# Amino acid replacements in a nanobody against an OmpA-like domain-containing protein

Target, an OmpA-like domain-containing protein from Bacteroidota: MILRNVFFDTAKSSLRDASKTELNRLLKVLNDHPKIRIEISGHTDNVGSLSYNEKLSNDRAKSVVNYLIKNGISKSRLEFKGYAYEQAIADNNTKEGRQLNRRVEYKIL

Starting nanobody, numbered sequentially rather than by an antibody scheme: QVQLVESGGGLVQAGGSLRLSCAASGSIESFRTTGWYRQAPGKQRELVAAILRYGNTVYADSVKGRFTLSRDNAKNTVYLQMNSLKPEDTAVYYCNVVTGKFYWGQGTQVTVSS

Folding the sequences together gives this model.
């Protein structure tokens, strides 16, 4: 049920330093509850083609998965999927809305 | 279908305050996003403030420290308290709700005179 947003710059899948603080909180949750599994979902704003954004969103989700694995989380506990711009949370016609849409979320399976 | 009823706009002198309200038909806690956008004449629409589903609140840099977004879940209403208003805040303010679809209020005019 817990969704934590991790945000990205335009066209990038690299993790911001501020996002690592939030990811370390997620690591604590995963370590404190060793049986839970999560899905990481990647998202983009609506700039560019659908196929471009499918890859970018998948790469964003994969960046988070790779961070968690590097920090000791079993790959078997982690699923990921890119959603391109199909799950917007803010208006893509605004600069600030596009920033909010460039994100990763997670949910407990 | 989400219906949105906005209120609280008007004319105010610079330095003054207004409180915008947006009542929603539905459980405001379950929405992906609830917030306010604005559009001034000749400008692109911009996000002013939003509450994300799990309680994170975001503000435009131009309004941080002056505007406060809050919600009353019992009344399914979101409020935008606007303090220290400037002429640059003059715009039509739109309530926005995102569920899987985007819903918009009709807009309320805020005019800040110098």
């Amino acid at each position: 049920m817990i969704l934590r947003n991790v945000f990205f710059d335009t066209a990038k899948s690299s993790l911001r330093d501020a996002s690592k603080t939030e990811l370390n909180r997620l690591l604590k949750v995963l370590n404190d509850h060793p049986k839970i599994r999560i899905e990481i979902s990647g998202h983009t704003d609506n700039v560019g083609s659908l196929s471009y954004n499918e890859k970018l969103s998948n790469d964003r989700a994969k960046s988070v998965v790779n961070y968690l694995i590097k920090n000791g989380i079993s790959k078997s506990r982690l699923e990921f999927k890119g959603y391109a711009y199909e799950q917007a949370i803010a208006d893509n016609n605004t600069k600030e809305g596009r920033q909010l849409n460039r994100r990763v979320e997670y949910k407990i399976l | 279908q989400v219906q949105l009823v906005e209120s609280g706009g008007g004319l105010v002198q610079a330095g003054g305050s207004l409180r915008l309200s947006c009542a929603a038909s539905g459980s405001i806690e379950s929405f992906r996003t609830t917030g306010w956008y604005r559009q001034a004449p000749g400008k692109q629409r911009e996000l002013v403030a939003a509450i994300l589903r799990y309680g994170n609140t975001v503000y435009a840099d131009s309004v941080k420290g002056r505007f406060t977004l809050s919600r009353d879940n019992a009344k399914n209403t979101v409020y935008l308290q606007m303090n220290s208003l400037k002429p640059e805040d003059t715009a039509v303010y739109y309530c926005n709700v995102v569920t899987g679809k985007f819903y918009w209020g009709q807009g309320t005019q805020v005019t800040v005179s110098s």

All structures and binding outcomes here were computed predictions; none came from an experiment.

## Mutant 1: p.Thr33Leu, p.Val98Met and p.Phe102Tyr

Combining p.Thr33Leu in CDR1 with p.Val98Met and p.Phe102Tyr in CDR3 gave a far poorer predicted binder than the starting design, which remained the baseline. The binder's Thr33 had hydrogen-bonded to the backbone of target Ile89, Val98 had packed against that same residue, and Phe102 had covered target Ala88, Ala90 and Asp91. The mutant could not be placed reliably. Three larger side chains may have crowded this one target loop, although their effects could not be separated.

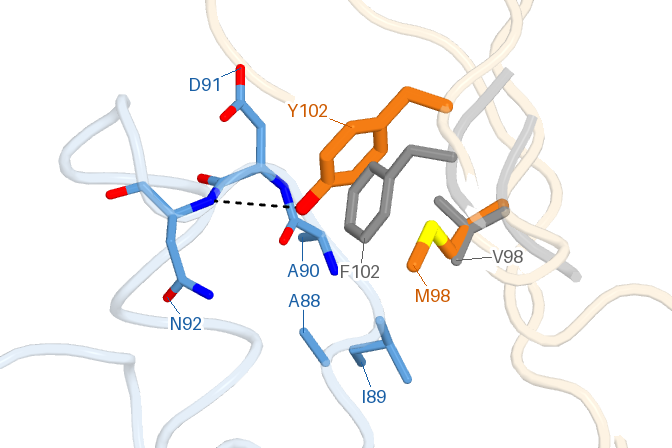
Replacements p.Phe102Tyr and p.Val98Met, with old side chains in gray, new ones in orange and target residues Ala88 to Asn92 in blue. The close-ups each come from a single predicted structure, whose polar contacts are dashed; a bond that most other predictions lack is treated as absent in the text.

## Mutant 2: p.Ser30Gly

The CDR1 replacement p.Ser30Gly was predicted to be neutral. Neither serine nor glycine made a lasting contact with the target, so removing the small polar side chain apparently cost the interface little. The baseline kept Ser30.

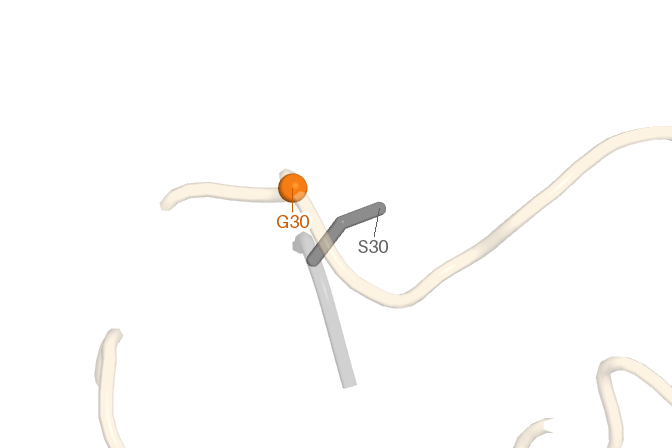
Replacement p.Ser30Gly, with no target residue near enough to be drawn.

## Mutant 3: p.Thr34Ile and p.Tyr54Asn

With p.Thr34Ile in CDR1 and p.Tyr54Asn in CDR2, the nanobody ranked higher, and both replacements entered the baseline. Its Tyr54 had lain against target Met1 and Leu3 and hydrogen-bonded to the Met1 backbone. The shorter asparagine bonded to the backbone of target Ile2 instead. Binder position 34 had no steady target contact before or after, but its neighbor Thr33 gained packing against target Ile89. The benefit could have come from the new hydrogen bond, an indirect adjustment of CDR1, or both.

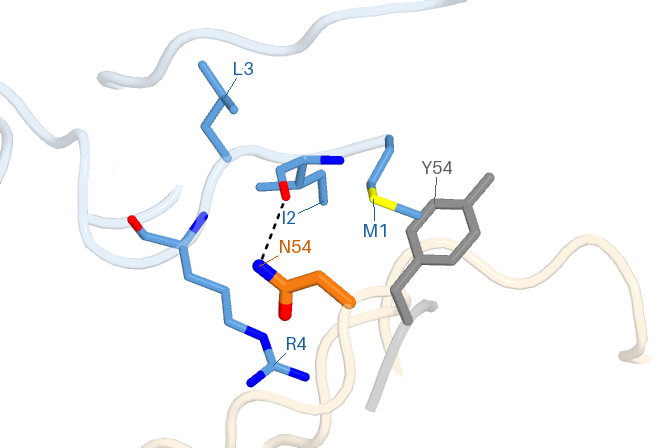
Replacement p.Tyr54Asn beside target Met1, Ile2, Leu3 and Arg4.

## Mutant 4: p.Arg53His, p.Asn56Met and p.Thr57Ile

Three CDR2 replacements, p.Arg53His, p.Asn56Met and p.Thr57Ile, were together predicted to boost binding and were carried forward. The binder's Asn56 had only grazed target Arg4, whereas Met56 packed against target Phe7. His53 brushed target Leu3, where arginine had made no lasting contact, and position 57 stayed out of the interface. Methionine's flexible, nonpolar side chain suits an aromatic ring, making it a plausible contributor, but it was not tested alone.

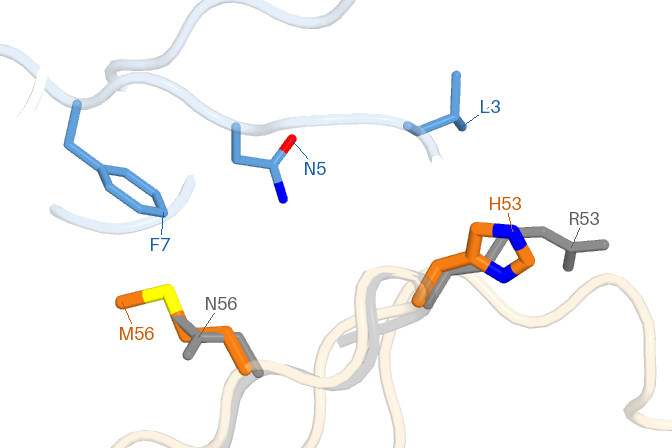
Replacements p.Arg53His and p.Asn56Met with target Leu3, Asn5 and Phe7.

## Mutant 5: p.Arg32Gln, p.Thr33Leu and p.Phe102Lys

The mutant carrying p.Arg32Gln, p.Thr33Leu and p.Phe102Lys was much less likely to bind, by the model, and was set aside. In the baseline, Arg32 of CDR1 packed against target Ile89 and formed a salt bridge with target Glu105, while lying near the like charge of target Arg103. The replacements removed that arginine, the Thr33 hydroxyl beside target Ile89 and the ring covering target Ala88, Ala90 and Asp91. No dependable complex emerged to show which loss mattered most.

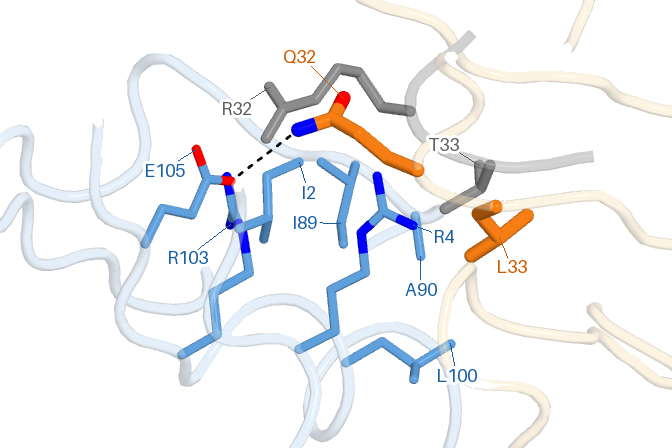
Replacements p.Arg32Gln and p.Thr33Leu amid target residues including Ile89, Arg103 and Glu105.

## Mutant 6: p.Leu52Arg and p.Phe102Val

Pairing p.Leu52Arg in CDR2 with p.Phe102Val in CDR3 was predicted to be strongly deleterious, and the baseline stood. The binder's Leu52 had lightly touched target Asn5, Phe7, Ile89 and Leu100, a mostly nonpolar group. Arginine would bring a long, charged side chain among them, while valine would cover less of target Ala88, Ala90 and Asp91 than phenylalanine had. Both explanations were inferences, since the mutant's position on the target was uncertain.

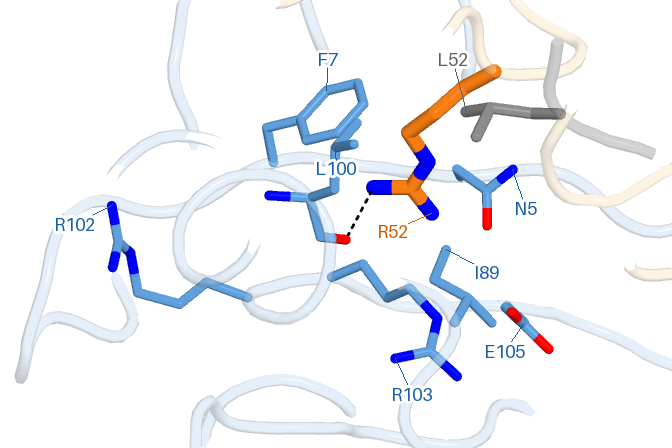
Replacement p.Leu52Arg with nearby target residues including Asn5, Phe7, Ile89 and Leu100.

## Mutant 7: p.Arg32Leu, p.Thr33Tyr and p.Leu52Phe

The combination of p.Arg32Leu, p.Thr33Tyr and p.Leu52Phe ranked far lower and was not kept. All three original residues had contacted target Ile89, Leu52 only faintly, and the model found no convincing arrangement for the mutant. Leucine could not reproduce the salt bridge to target Glu105, and two added aromatic rings may have exceeded the room around Ile89.

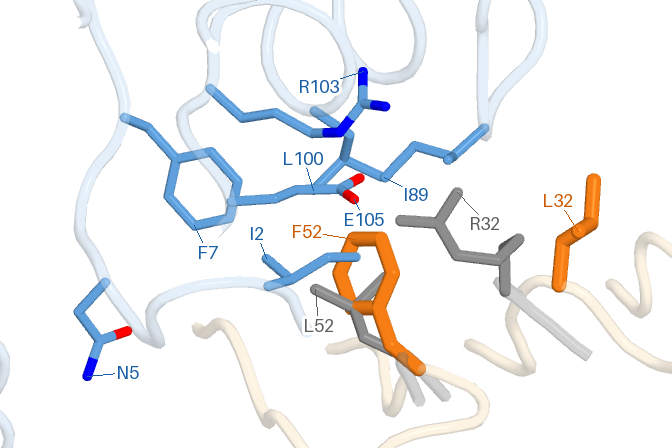
Replacements p.Leu52Phe and p.Arg32Leu with target residues including Phe7, Ile89, Leu100 and Glu105.

## Mutant 8: p.Arg32Asn, p.Val58Leu and p.Val98Lys

Introducing p.Arg32Asn, p.Val58Leu and p.Val98Lys was predicted to diminish binding sharply, so the baseline was retained. There, Val58 of CDR2 rested against target Leu100, while Arg32 and Val98 both met target Ile89. The mutant's contacts could not be assigned with confidence. A lysine charge beside the nonpolar isoleucine was a plausible liability, as was losing the salt bridge to target Glu105, and the effect of the milder change at position 58 remained unknown.

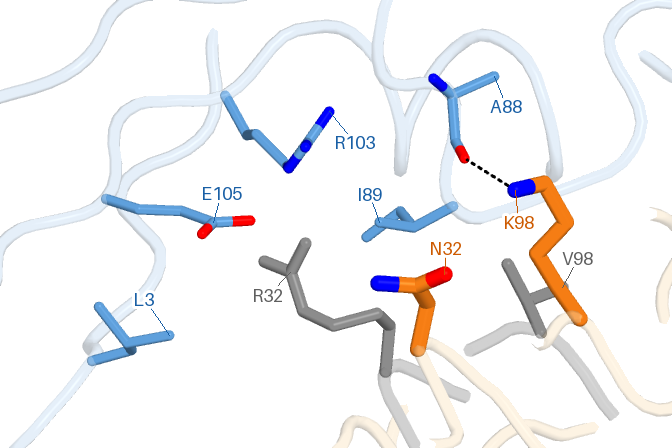
Replacements p.Arg32Asn and p.Val98Lys near target Leu3, Ala88, Ile89, Arg103 and Glu105.

## Mutant 9: p.Arg32Gln and p.Thr33Asn

The adjacent replacements p.Arg32Gln and p.Thr33Asn produced a much poorer predicted binder and were dropped. Gln32 still packed against target Ile89 but lost both the salt bridge to target Glu105 and the like-charge encounter with target Arg103. Asn33 preserved threonine's packing and backbone hydrogen bond at Ile89, and binder Asn54 gained a bond to the target Ile2 backbone. With so much retained, the contacts explained the large decline only partly; the missing charge or a poorer fit at position 33 may have contributed.

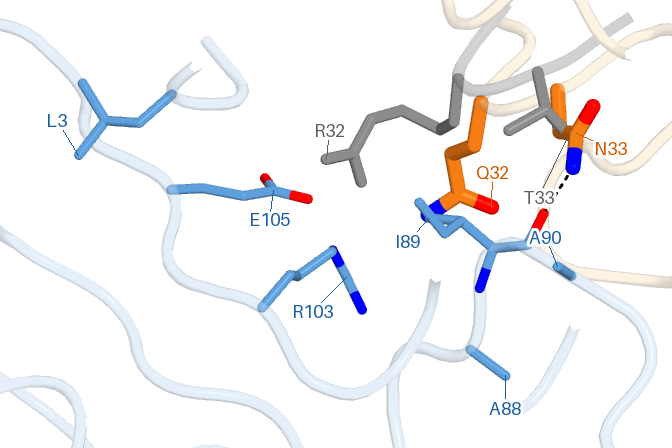
Replacements p.Arg32Gln and p.Thr33Asn with target residues including Ala88, Ile89, Arg103 and Glu105.

## Mutant 10: p.Asn54His

With p.Asn54His in CDR2, the mutant ranked about level with the baseline, which kept asparagine. In that baseline, binder Asn54 only skimmed target Ile2, Leu3, Arg4 and Asn5. Histidine packed against target Arg4 without a predicted advantage, suggesting that this site could accommodate either polar side chain.

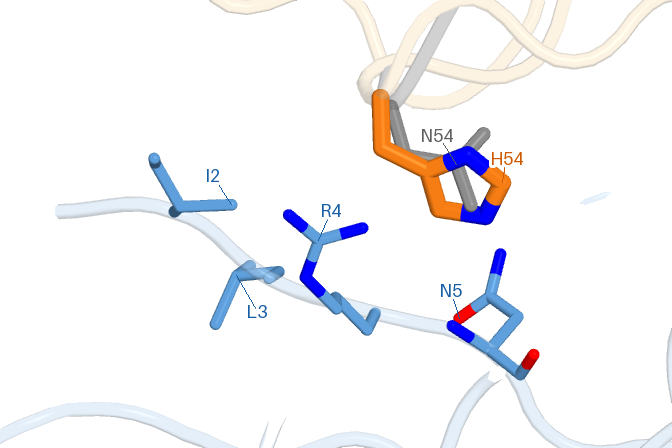
Replacement p.Asn54His alongside target Ile2, Leu3, Arg4 and Asn5.

## Mutant 11: p.Leu52Lys

On its own, p.Leu52Lys made the nanobody far less likely to bind, by the model, and leucine was retained. Its light contacts with target Asn5, Phe7, Ile89 and Leu100 gave way to a complex too uncertain to interpret. Lysine's charged tip was probably ill suited to these largely hydrophobic surroundings. A position with only faint contacts could thus still be very sensitive to replacement.

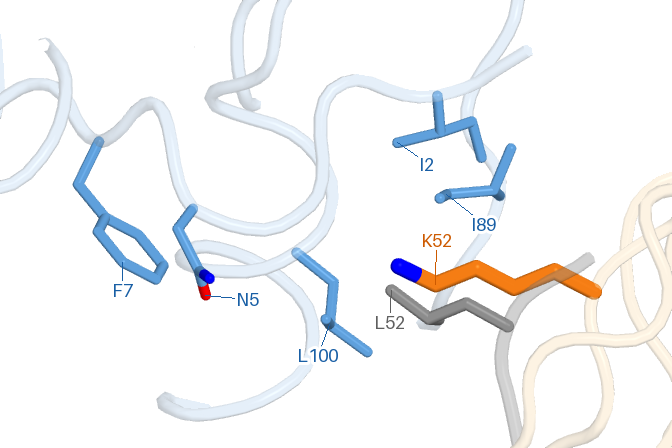
Replacement p.Leu52Lys among target Ile2, Asn5, Phe7, Ile89 and Leu100.

## Mutant 12: p.Arg32Tyr, p.Leu52Val and p.Phe102Arg

Together, p.Arg32Tyr, p.Leu52Val and p.Phe102Arg were predicted to be highly deleterious, and none was adopted. They removed the binder's partner for target Glu105, shortened the side chain facing target Phe7 and Leu100, and exchanged the ring over target Ala88 and Ala90 for a charge. Arginine might in principle have paired with nearby target Asp91, but the model offered no trustworthy structure to support that idea.

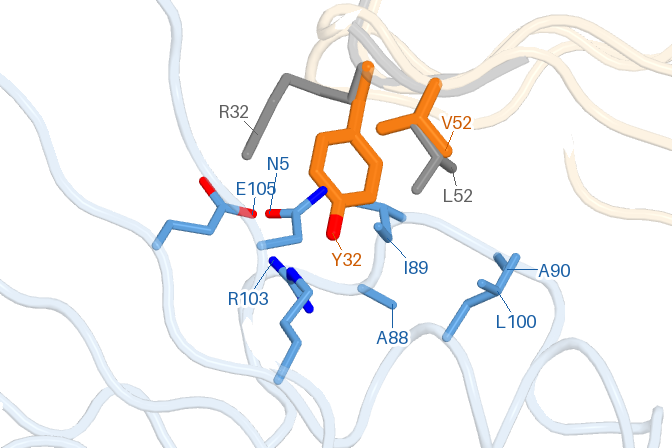
Replacements p.Arg32Tyr and p.Leu52Val, superimposed on the baseline's pose, with target residues including Ile89, Leu100 and Glu105.

## Mutant 13: p.Thr33Ile

The single replacement p.Thr33Ile ranked lower, leaving the baseline unchanged. Isoleucine kept the packing against target Ile89 but lost the hydrogen bond to its backbone. Elsewhere, binder Leu52 gained packing against target Ile2, and binder His53 met target Met1 and bonded to the Ile2 backbone. These additions did not compensate. They may have reflected a shift of the nanobody to accommodate the bulkier residue at position 33.

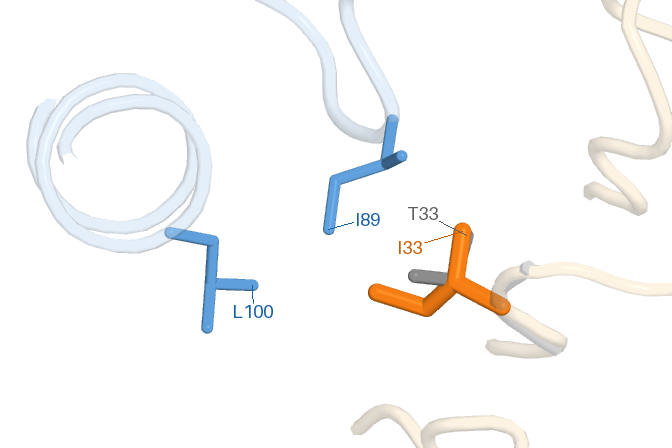
Replacement p.Thr33Ile next to target Ile89 and Leu100.

## Mutant 14: p.Arg32Lys, p.Leu52Gln and p.Val98Asp

The set p.Arg32Lys, p.Leu52Gln and p.Val98Asp was predicted to diminish binding greatly and was discarded. The original residues had all bordered target Ile89, and the mutant adopted no well-defined position on the target. Lysine conserved the positive charge at position 32, but glutamine and aspartate put polar groups where hydrocarbon had faced the target. The cost of withdrawing those groups from water was a possible explanation.

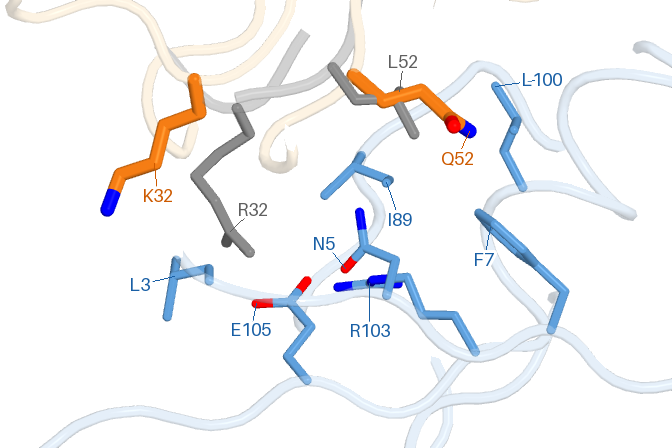
Replacements p.Arg32Lys and p.Leu52Gln, overlaid on the baseline's pose, with target residues including Phe7, Ile89 and Glu105.

## Mutant 15: p.Phe102Tyr

Adding one hydroxyl group to CDR3 through p.Phe102Tyr yielded a far poorer predicted binder, so phenylalanine stayed. The binder's Phe102 had packed across target Ala88, Ala90 and Asp91. Tyrosine formed a hydrogen bond to the Ala90 backbone, but its packing narrowed to Ala90 alone. Satisfying the hydroxyl may have drawn the ring away from a broader, more favorable fit against the loop.

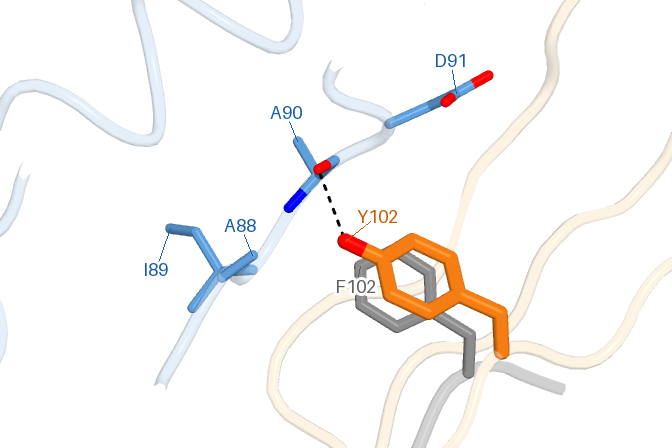
Replacement p.Phe102Tyr beside target Ala88, Ile89, Ala90 and Asp91.

## Mutant 16: p.Thr33Ala

In CDR1, p.Thr33Ala was predicted to be strongly beneficial, and this mutant became the baseline. Alanine gave up the hydrogen bond to the target Ile89 backbone while still packing against that residue. Contacts also appeared elsewhere, between binder framework residue Leu47 and target Leu100, and between binder Met56 and target Asn5.

A smaller side chain plausibly let the nanobody settle more closely onto the target. Isoleucine had lost the same hydrogen bond with the opposite outcome, which pointed to size as more important than hydrogen bonding at this position. The low ranks of mutants containing leucine, tyrosine or asparagine here were consistent with that reading, although each carried other replacements.

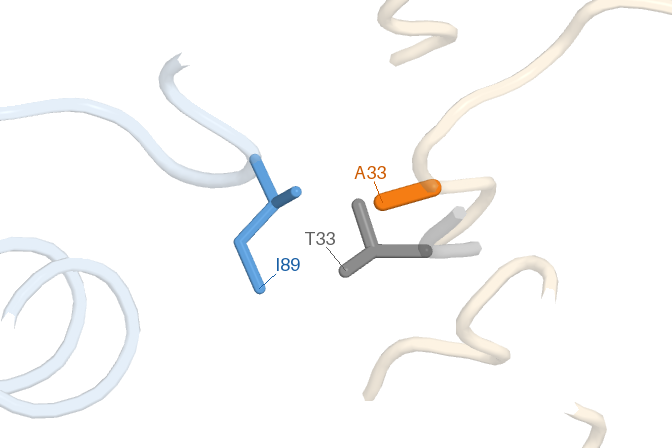
Replacement p.Thr33Ala next to target Ile89.

## Mutant 17: p.Arg32Leu, p.Asn54Asp and p.Met56Gln

A mutant bearing p.Arg32Leu, p.Asn54Asp and p.Met56Gln was less likely to bind, by the model, and did not displace the new baseline. In that baseline, binder Arg32 packed against target Gln87 and Ile89 and hydrogen-bonded to the target Ala88 backbone; leucine retained only the Ile89 contact. Binder Asn54 had bonded to target Asn5 and the Leu3 backbone, whereas aspartate lay against target Met1 and Ile2 and bonded to the Ile2 backbone. Binder Met56 had spanned target Arg4, Asn5 and Phe7; glutamine kept only Arg4 and also bonded to the Ile2 backbone.

The binder's Leu52 and His53 additionally met target Ile2, and its Val58 met target Arg4, while Leu47 lost target Leu100. CDR2 seemed to have shifted toward the target's N-terminus, but no single replacement could be held responsible.

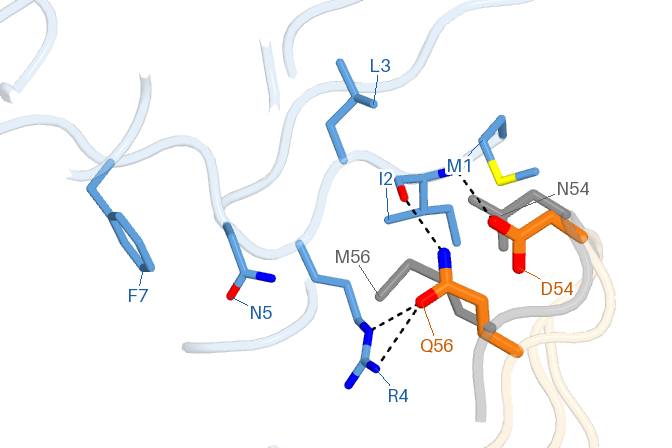
Replacements p.Met56Gln and p.Asn54Asp with target Met1 to Asn5 and Phe7.

## Mutant 18: p.Leu52Phe

With p.Leu52Phe alone, the nanobody ranked far below the baseline, which kept leucine. Leu52 had packed against target Ile89, and phenylalanine reached target Leu100 as well. However, binder Leu47 lost its own contact with Leu100, and binder Arg32 lost its hydrogen bond to the target Ala88 backbone. The ring may have acted as a wedge, adding local contact at the expense of the surrounding fit. Taken with the lysine mutant, this suggested that position 52 was constrained in both shape and polarity.

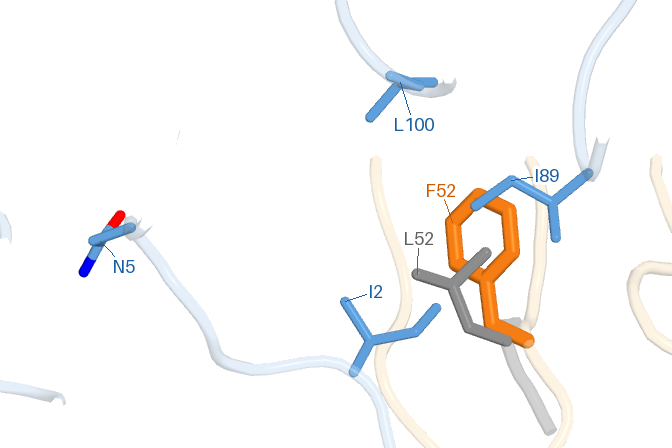
Replacement p.Leu52Phe among target Ile2, Asn5, Ile89 and Leu100.

## Mutant 19: p.Arg32Tyr

The replacement p.Arg32Tyr was predicted to diminish binding severely, and arginine was retained. Tyrosine preserved the packing against target Gln87 and Ile89 but not the hydrogen bond to the target Ala88 backbone. Arginine combines a flexible hydrocarbon stem with a tip rich in hydrogen-bond donors, and the rigid ring apparently could take over only the packing role.

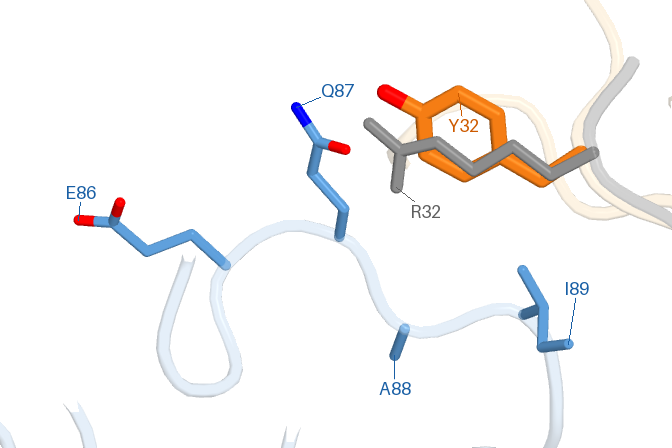
Replacement p.Arg32Tyr beside target Glu86, Gln87, Ala88 and Ile89.

## The resulting design: p.Thr33Ala, p.Thr34Ile, p.Arg53His, p.Tyr54Asn, p.Asn56Met and p.Thr57Ile

The best design overall was mutant 16, which also carried the replacements from mutants 3 and 4. It ranked far higher than the starting nanobody, and its interface was predicted with confidence.

Final sequence: QVQLVESGGGLVQAGGSLRLSCAASGSIESFRAIGWYRQAPGKQRELVAAILHNGMIVYADSVKGRFTLSRDNAKNTVYLQMNSLKPEDTAVYYCNVVTGKFYWGQGTQVTVSS

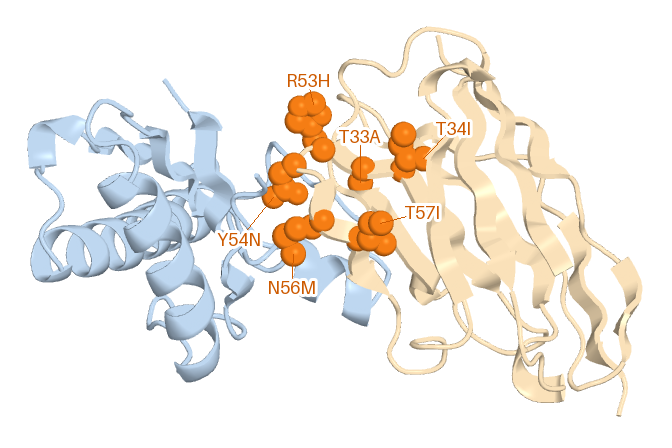
The whole final complex, with the target in pale blue, the binder in pale orange and side chains that differ from the start as orange spheres.

## What the predictions favored

The modelled interface centered on the target loop from Gln87 to Asp91. Target Ile89 was surrounded by the binder's Arg32, Ala33, Leu52 and Val98, while binder Phe102 covered target Ala88, Ala90 and Asp91. The predictions favored a very small side chain at binder position 33, a medium aliphatic one at 52, a phenyl ring without a hydroxyl at 102, and an arginine at 32 able both to pack and to bond to the target backbone. Valine was kept at 98, although alternatives appeared only in combinations.

Along the target's N-terminal segment, the favored design used a compact polar residue, Asn54, to bond to target Leu3 and Asn5, and a flexible nonpolar one, Met56, to reach target Phe7. Both arrived alongside other replacements. Binder Val58 met target Leu100, and the framework supplied further contacts from residues that were never varied: Tyr37 with target Asp91 and Thr94, Trp104 with target Asp91, and Leu47 with target Glu96 and Leu100.

The predictions disfavored extra bulk at binder positions 33 and 52, charge in place of the nonpolar side chains around target Ile89, and new contacts gained at the cost of the close fit against that loop.